The target is 6-carboxy-5,6,7,8-tetrahydropterin synthase from the Terrabacteria group.

Target sequence: MYELSVKDHFDAAHFLRGYPGECAKLHGHTWDVEVTVEGETLDGIDILYDFKLLKADLSAVLEPLDHAFLNDVPPFDVLSPTAENMARVVYEALEARVDKVVRVKEVTVWESPIARITYRR

Starting binder: GAVMEAGRLAMEIARVIFRPLKANEPHTKEQIERLKRLIAEFESAANKIKNPKIREIFEENLEIFKFALEAIEEFIDEPEVAAEEIWDRLR

Backbone model:
């Protein structure tokens, strides 16, 4: 079993919800995101998957979120833009885009340099 | 109540600020006038909030909104510069 991981980031602003019916503080945040794909089979040049293709898919998924007000960008117009929800949303978007020769194993989102959330199906 | 009204105004203010910036487009004079009116209404609603912890949050948001308006007006024809000033303040 082999794994390939790539990282990217984006900057976004959001209101993180506190109490029901109350406006939280507006926050600007750099979101660090990592995807891992897995497989057992190498291709004709002995690679699992082209990391440039995986990076491009990750970047494409993140592009609508970059320099955006997340509370105005689906699905975060109805979901809280937490690291947990971000990891799942990005996972599902990548699962739809990545070539089926590999399986999307997990997506990790960092809340800070020392804290991360990983989502797996 | 005053908290819910201020919250709705903050959400609309953020939309008016960020939608043109994401599109890399200058704010129009109409959008700037709307932004000024919304910020004034937001300040009025926030001033009626009695809970000091909640009021402080809204006052911090007010400072960000005023900074954003100033950057938008100063760099009206340079939306990339306005955007970077605002993102630097938020980061």
């Amino acid at each position: 079993m082999y794994e390939l991981s790539v990282k990217d980031h984006f900057d976004a602003a959001h209101f993180l919800r506190g109490y029901p019916g109350e406006c939280a503080k507006l926050h600007g945040h750099t979101w660090d995101v990592e995807v891992t794909v897995e497989g057992e089979t190498l291709d004709g040049i002995d690679i699992l998957y082209d990391f440039k293709l995986l990076k491009a898919d990750l970047s494409a998924v993140l592009e609508p979120l970059d320099h955006a007000f997340l509370n105005d960008v689906p699905p975060f117009d109805v979901l809280s833009p937490t690291a947990e929800n971000m990891a799942r949303v990005v996972y599902e978007a990548l699962e739809a885009r990545v070539d089926k020769v590999v399986r999307v194993k997990e997506v990790t989102v960092w809340e800070s340099p020392i804290a991360r959330i990983t989502y797996r199906r | 109540g005053a908290v819910m009204e201020a919250g709705r105004l903050a959400m609309e203010i953020a939309r008016v600020i960020f939608r043109p910036l994401k599109a890399n487009e200058p704010h129009t004079k109409e959008q700037i006038e709307r932004l000024k009116r919304l910020i004034a209404e937001f300040e009025s609603a926030a001033n009626k909030i009695k809970n000091p912890k909640i009021r402080e949050i809204f006052e911090e948001n007010l400072e960000i909104f005023k900074f954003a308006l100033e950057a938008i007006e100063e760099f009206i024809d340079e939306p990339e510069v306005a955007a970077e000033e605002i993102w630097d303040r938020l980061r």

Every structure and outcome here is a computer prediction, not an experimental measurement.

## Positions 10 and 14

Problem: The starting binder is our first parent, the design to beat. Its A10 and A14 touch target F15, and A14 also meets target F69. What follows from swapping A to I at position 10 and A to L at position 14?

Solution: The variant scores far below the parent and is dropped. L14 reaches target L26, but binder R15 loses target F69 and binder F18 loses target L26. Extra bulk may disturb a close fit, though neither swap is isolated.

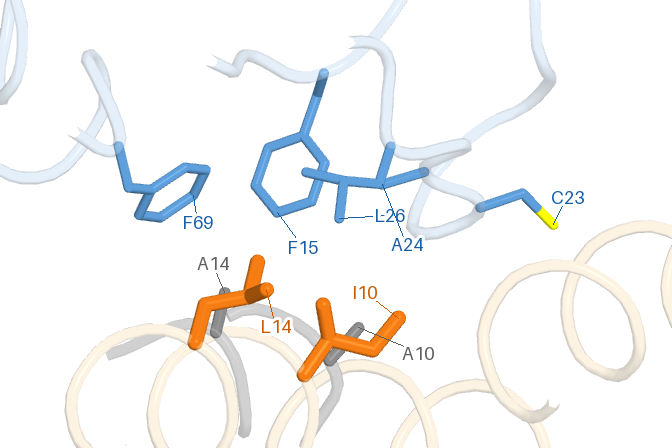
A to I at position 10 and A to L at position 14 near target F15, L26 and F69, with old side chains gray, new ones orange and target residues blue. These views use one predicted model apiece and draw its polar contacts as dashes; the discussion ignores those that don't recur across predictions.

## Position 11

Problem: Binder M11 lies against target F15, F69 and N71. What does M to W at position 11 do?

Solution: The predicted effect is neutral, so M11 stays. Tryptophan gives up target F69, adds target R17 and hydrogen-bonds to the backbone of target E22, plausibly an even trade.

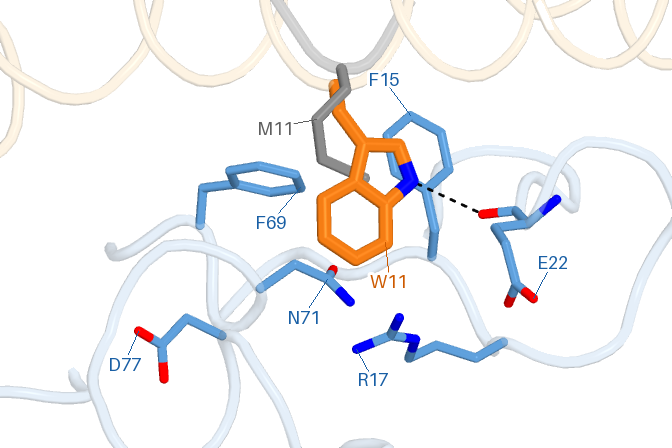
M to W at position 11, near target F15, R17, E22 and F69.

## Position 58

Problem: Binder F58 rests on target C23. How does F to Q at position 58 fare?

Solution: It outperforms the parent in silico and replaces it. Q58 only grazes target E22 and A24, while binder W87 gains target D11. A polar side chain may suit this loop's edge better than a greasy ring.

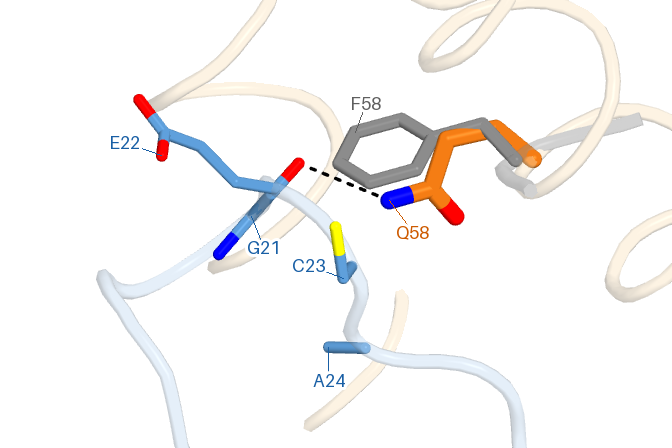
F to Q at position 58, beside target E22, C23 and A24.

## Positions 18 and 61

Problem: Binder F18 contacts target A13, L26 and F69. Binder N61 touches target K25 and hydrogen-bonds to the target backbone at A24 and L26. What about F to K at position 18 with N to Y at position 61?

Solution: The predicted effect is strongly negative, and the parent stands. The binder cannot be placed reliably, so its new contacts are unknown. A charge in a hydrophobic patch and the loss of the asparagine amide could both contribute.

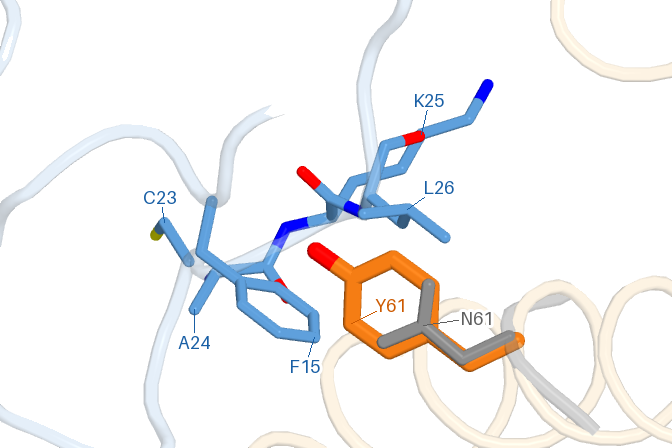
N to Y at position 61, overlaid on the parent's pose near target A24, K25 and L26.

## Position 4

Problem: Binder M4 just brushes target P20. Does M to A at position 4 matter?

Solution: The variant scores about level with the parent and is not kept. Alanine makes no lasting target contact, suggesting a peripheral position.

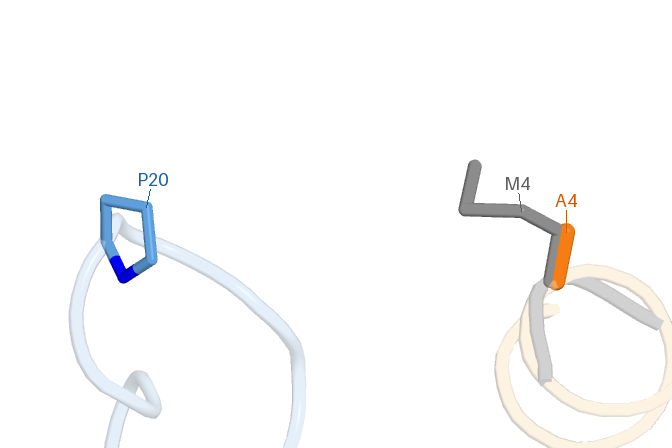
M to A at position 4, near target P20.

## Position 18

Problem: Binder F18, on helix 1, sits among target A13, L26 and F69. What comes of adding a hydroxyl, with F to Y at position 18?

Solution: This underperforms in silico, so F18 remains. Tyrosine loses target L26, while binder W87 trades target A68 for G28 and H29. The hydroxyl probably fits poorly among these nonpolar side chains.

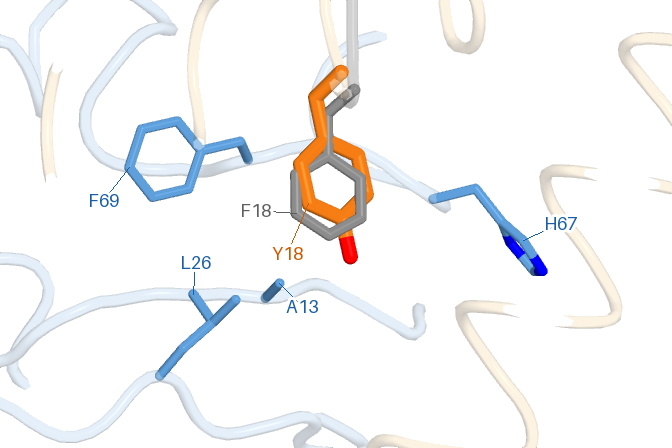
F to Y at position 18, with target A13, L26 and F69.

## Positions 14 and 87

Problem: Binder A14 touches target F15 and F69, and binder W87 spans target D11, A12, A13, H67 and A68. What happens with A to L at position 14 and W to E at position 87?

Solution: The pair scores below the parent and is set aside. L14 adds target L26, E87 contacts only target H67, with a hydrogen bond, and binder A10 and R15 lose packing. Crowding at 14, the missing ring at 87, or both may be responsible.

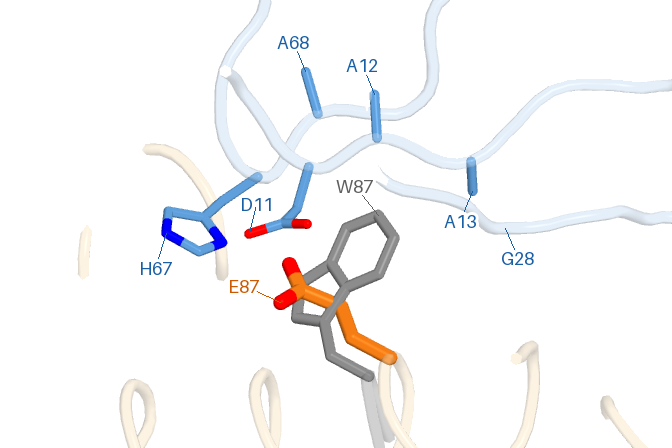
W to E at position 87, near target D11, A12, A13 and H67.

## Positions 75 and 87

Problem: Binder F75, on helix 3, has no stable target contact, while W87 covers the patch just described. Where do F to G at position 75 and W to F at position 87 leave us?

Solution: The predicted effect is positive, and both swaps enter the parent. F87 retains target D11, A12, A13 and H67 but not A68, and G75 stays off the interface. The smaller ring may fit more easily, but the credit cannot be divided.

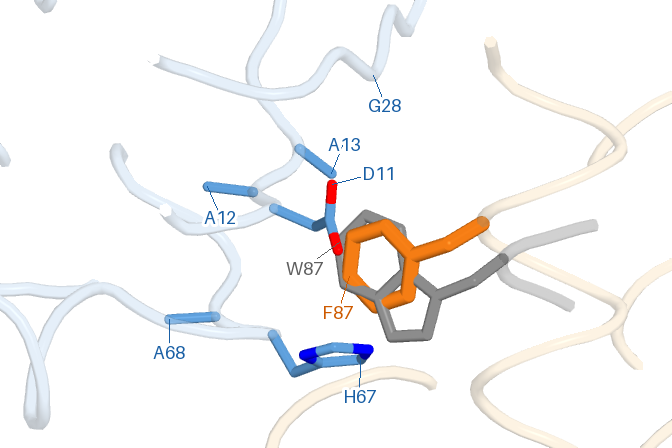
W to F at position 87, near target D11, A12, A13 and H67.

## Positions 31 and 66

Problem: Neither binder Q31 nor K66 consistently touches the target. What do Q to E at position 31 and K to E at position 66 change?

Solution: The variant roughly ties the parent, which is retained. Neither glutamate engages the target, which probably explains why the added negative charge matters little.

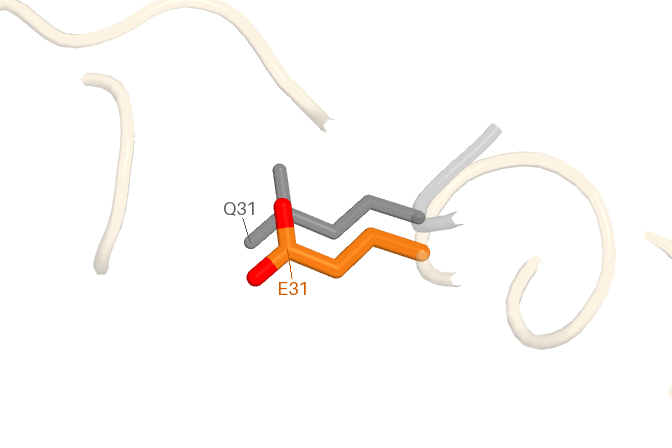
Q to E at position 31, with no target residue close enough to draw.

## Position 83

Problem: Binder A83, on helix 4, skims target H67. What is the effect of A to F at position 83?

Solution: The variant scores above the parent and takes its place. F83 lies against target D11 and H67, and binder F87 trades target A13 for G28 and H29. Binder F18 and N61 lose packing against target L26 and K25, respectively. The ring likely covers enough new surface to outweigh those losses.

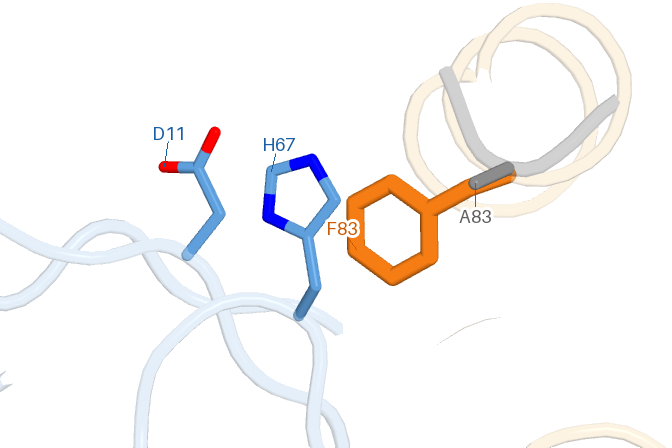
A to F at position 83, beside target D11 and H67.

## Position 61

Problem: Binder N61 hydrogen-bonds to the backbone of target A24 and L26. How does N to Y at position 61 do alone?

Solution: It underperforms the parent in silico, and N61 stays. Tyrosine touches target F15, A24, K25 and L26, bonding to the backbone at A24 and K25. Despite that added packing, the compact amide seems to match this backbone better.

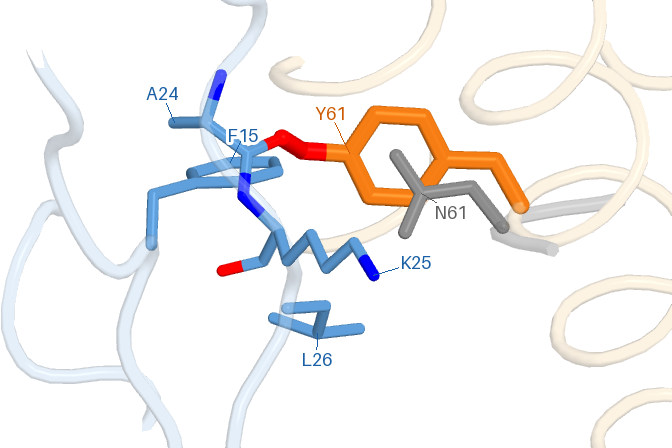
N to Y at position 61, with target F15, A24, K25 and L26.

## Position 87

Problem: Binder F87 now covers target D11, A12, G28 and H29. What should we expect from F to T at position 87?

Solution: The predicted effect is negative, so F87 is kept. Threonine scarcely reaches target G28, although binder I57 gains target C23. A short side chain apparently cannot cover these strands as a ring does.

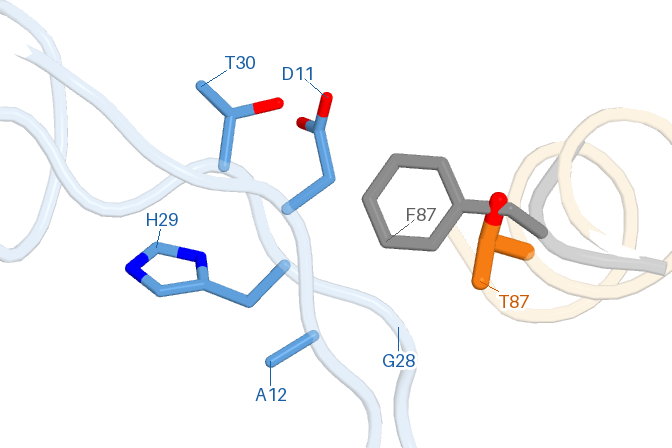
F to T at position 87, near target D11, A12, G28 and H29.

## Position 90

Problem: Binder L90 nestles against target L26 and H27, and its backbone hydrogen-bonds to target H27 and G28. What does L to T at position 90 bring?

Solution: The two designs score about alike, and the parent continues. T90 keeps both packing partners and the backbone bond to target G28, exchanging the H27 bond for another to G28. Binder V3, M4 and F18 gain target E22, G21 and L26, respectively. The preserved packing may explain the tolerance.

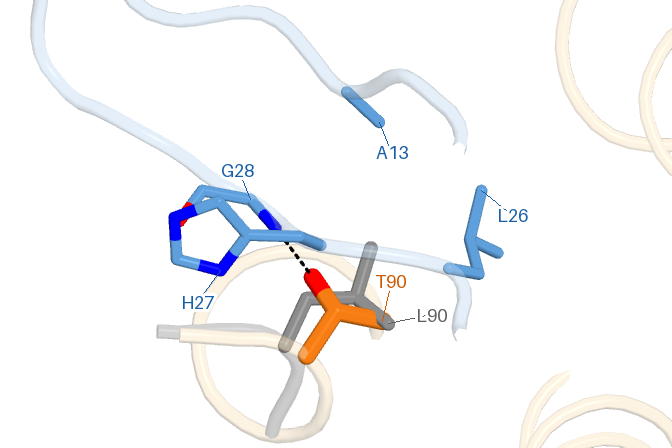
L to T at position 90, beside target L26, H27 and G28.

## Position 65

Problem: Binder F65, on helix 3, makes only glancing contact with target L26. How does F to R at position 65 turn out?

Solution: It underperforms in silico by a wide margin and is discarded. Arginine grazes target F15 and L26, while binder A10 and A14 lose target F15 and binder I57 loses target K25. F65 may support the binder's own helix packing, which a charge could unsettle.

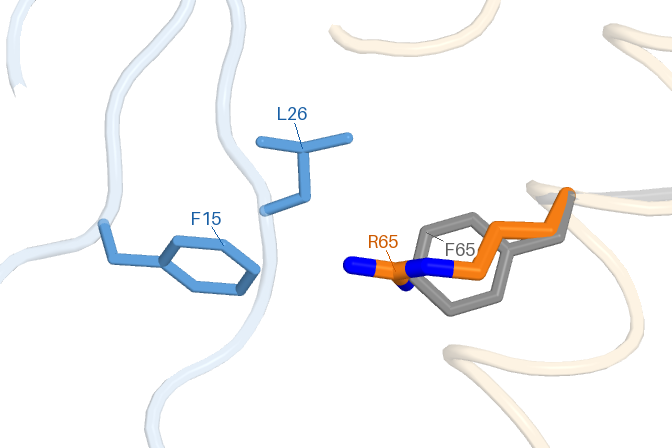
F to R at position 65, near target F15 and L26.

## Positions 60 and 90

Problem: Binder E60 forms a salt bridge with target K25, and binder L90 meets target L26, H27 and G28. What results from E to K at position 60 with L to F at position 90?

Solution: The variant scores below the parent, so neither swap is adopted. K60 touches target K25 without the bridge, and F90 adds packing against target A13 and G28. Facing like charges is a plausible cost, but the larger ring could also contribute.

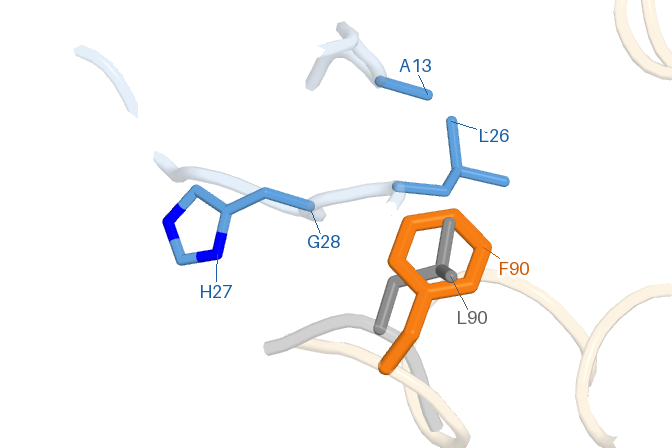
L to F at position 90, with target A13, L26, H27 and G28.

## Position 15

Problem: Binder R15 leans on target F69 and forms a salt bridge with target D72. What about R to W at position 15?

Solution: The prediction is essentially unchanged, and R15 stays. Tryptophan touches both residues without the bridge, so its broad ring may make up for the lost charge pair.

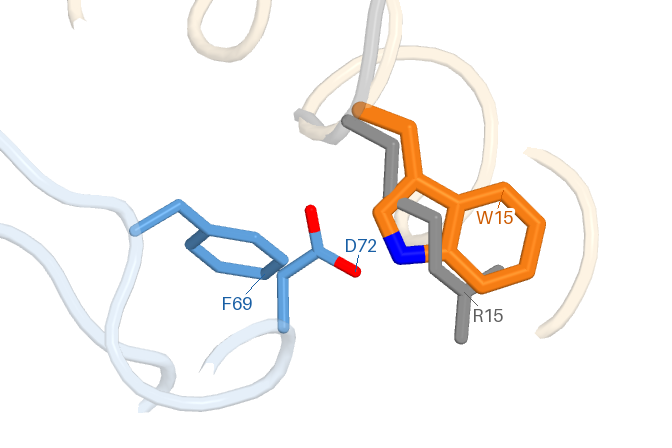
R to W at position 15, beside target F69 and D72.

## What this target wants

The best design scores far above the start. It carries F to Q at position 58, F to G at position 75, A to F at position 83 and W to F at position 87.

Final binder: GAVMEAGRLAMEIARVIFRPLKANEPHTKEQIERLKRLIAEFESAANKIKNPKIREIQEENLEIFKFALEAIEEGIDEPEVAFEEIFDRLR

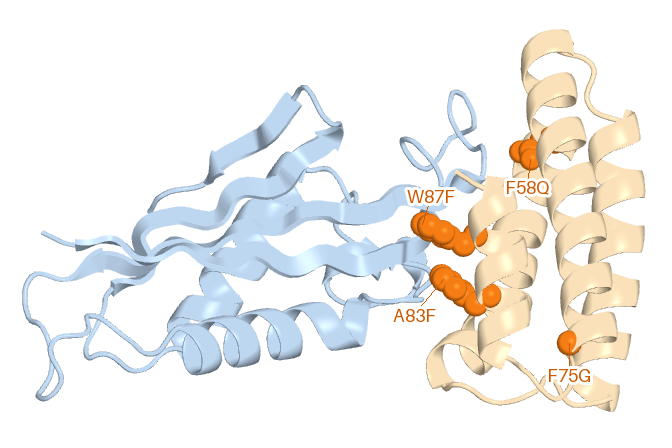
The final complex, with the target pale blue, the binder pale orange and side chains that differ from the start as orange spheres.

On helix 1, the predictions favor small residues at positions 10 and 14 against target F15, although neither was changed alone, and phenylalanine at 18 against target A13 and F69. Binder R19 and K22, never varied, form modelled salt bridges with target D72 and E63. Positions 11 and 15 tolerate tryptophan.

On helix 3, they favor glutamine over phenylalanine at 58, asparagine at 61 to bond with the target backbone, and phenylalanine at 65. An acid at 60 probably suits target K25.

On helix 4, they favor phenylalanines at 83 and 87, together covering target D11, A12, G28, H29 and H67. Leucine or threonine serves at 90.

They disfavor added bulk at 10 and 14 together, tyrosine at 18 or 61, arginine at 65 and a small polar residue at 87. Extra contacts alone do not ensure stronger predicted binding.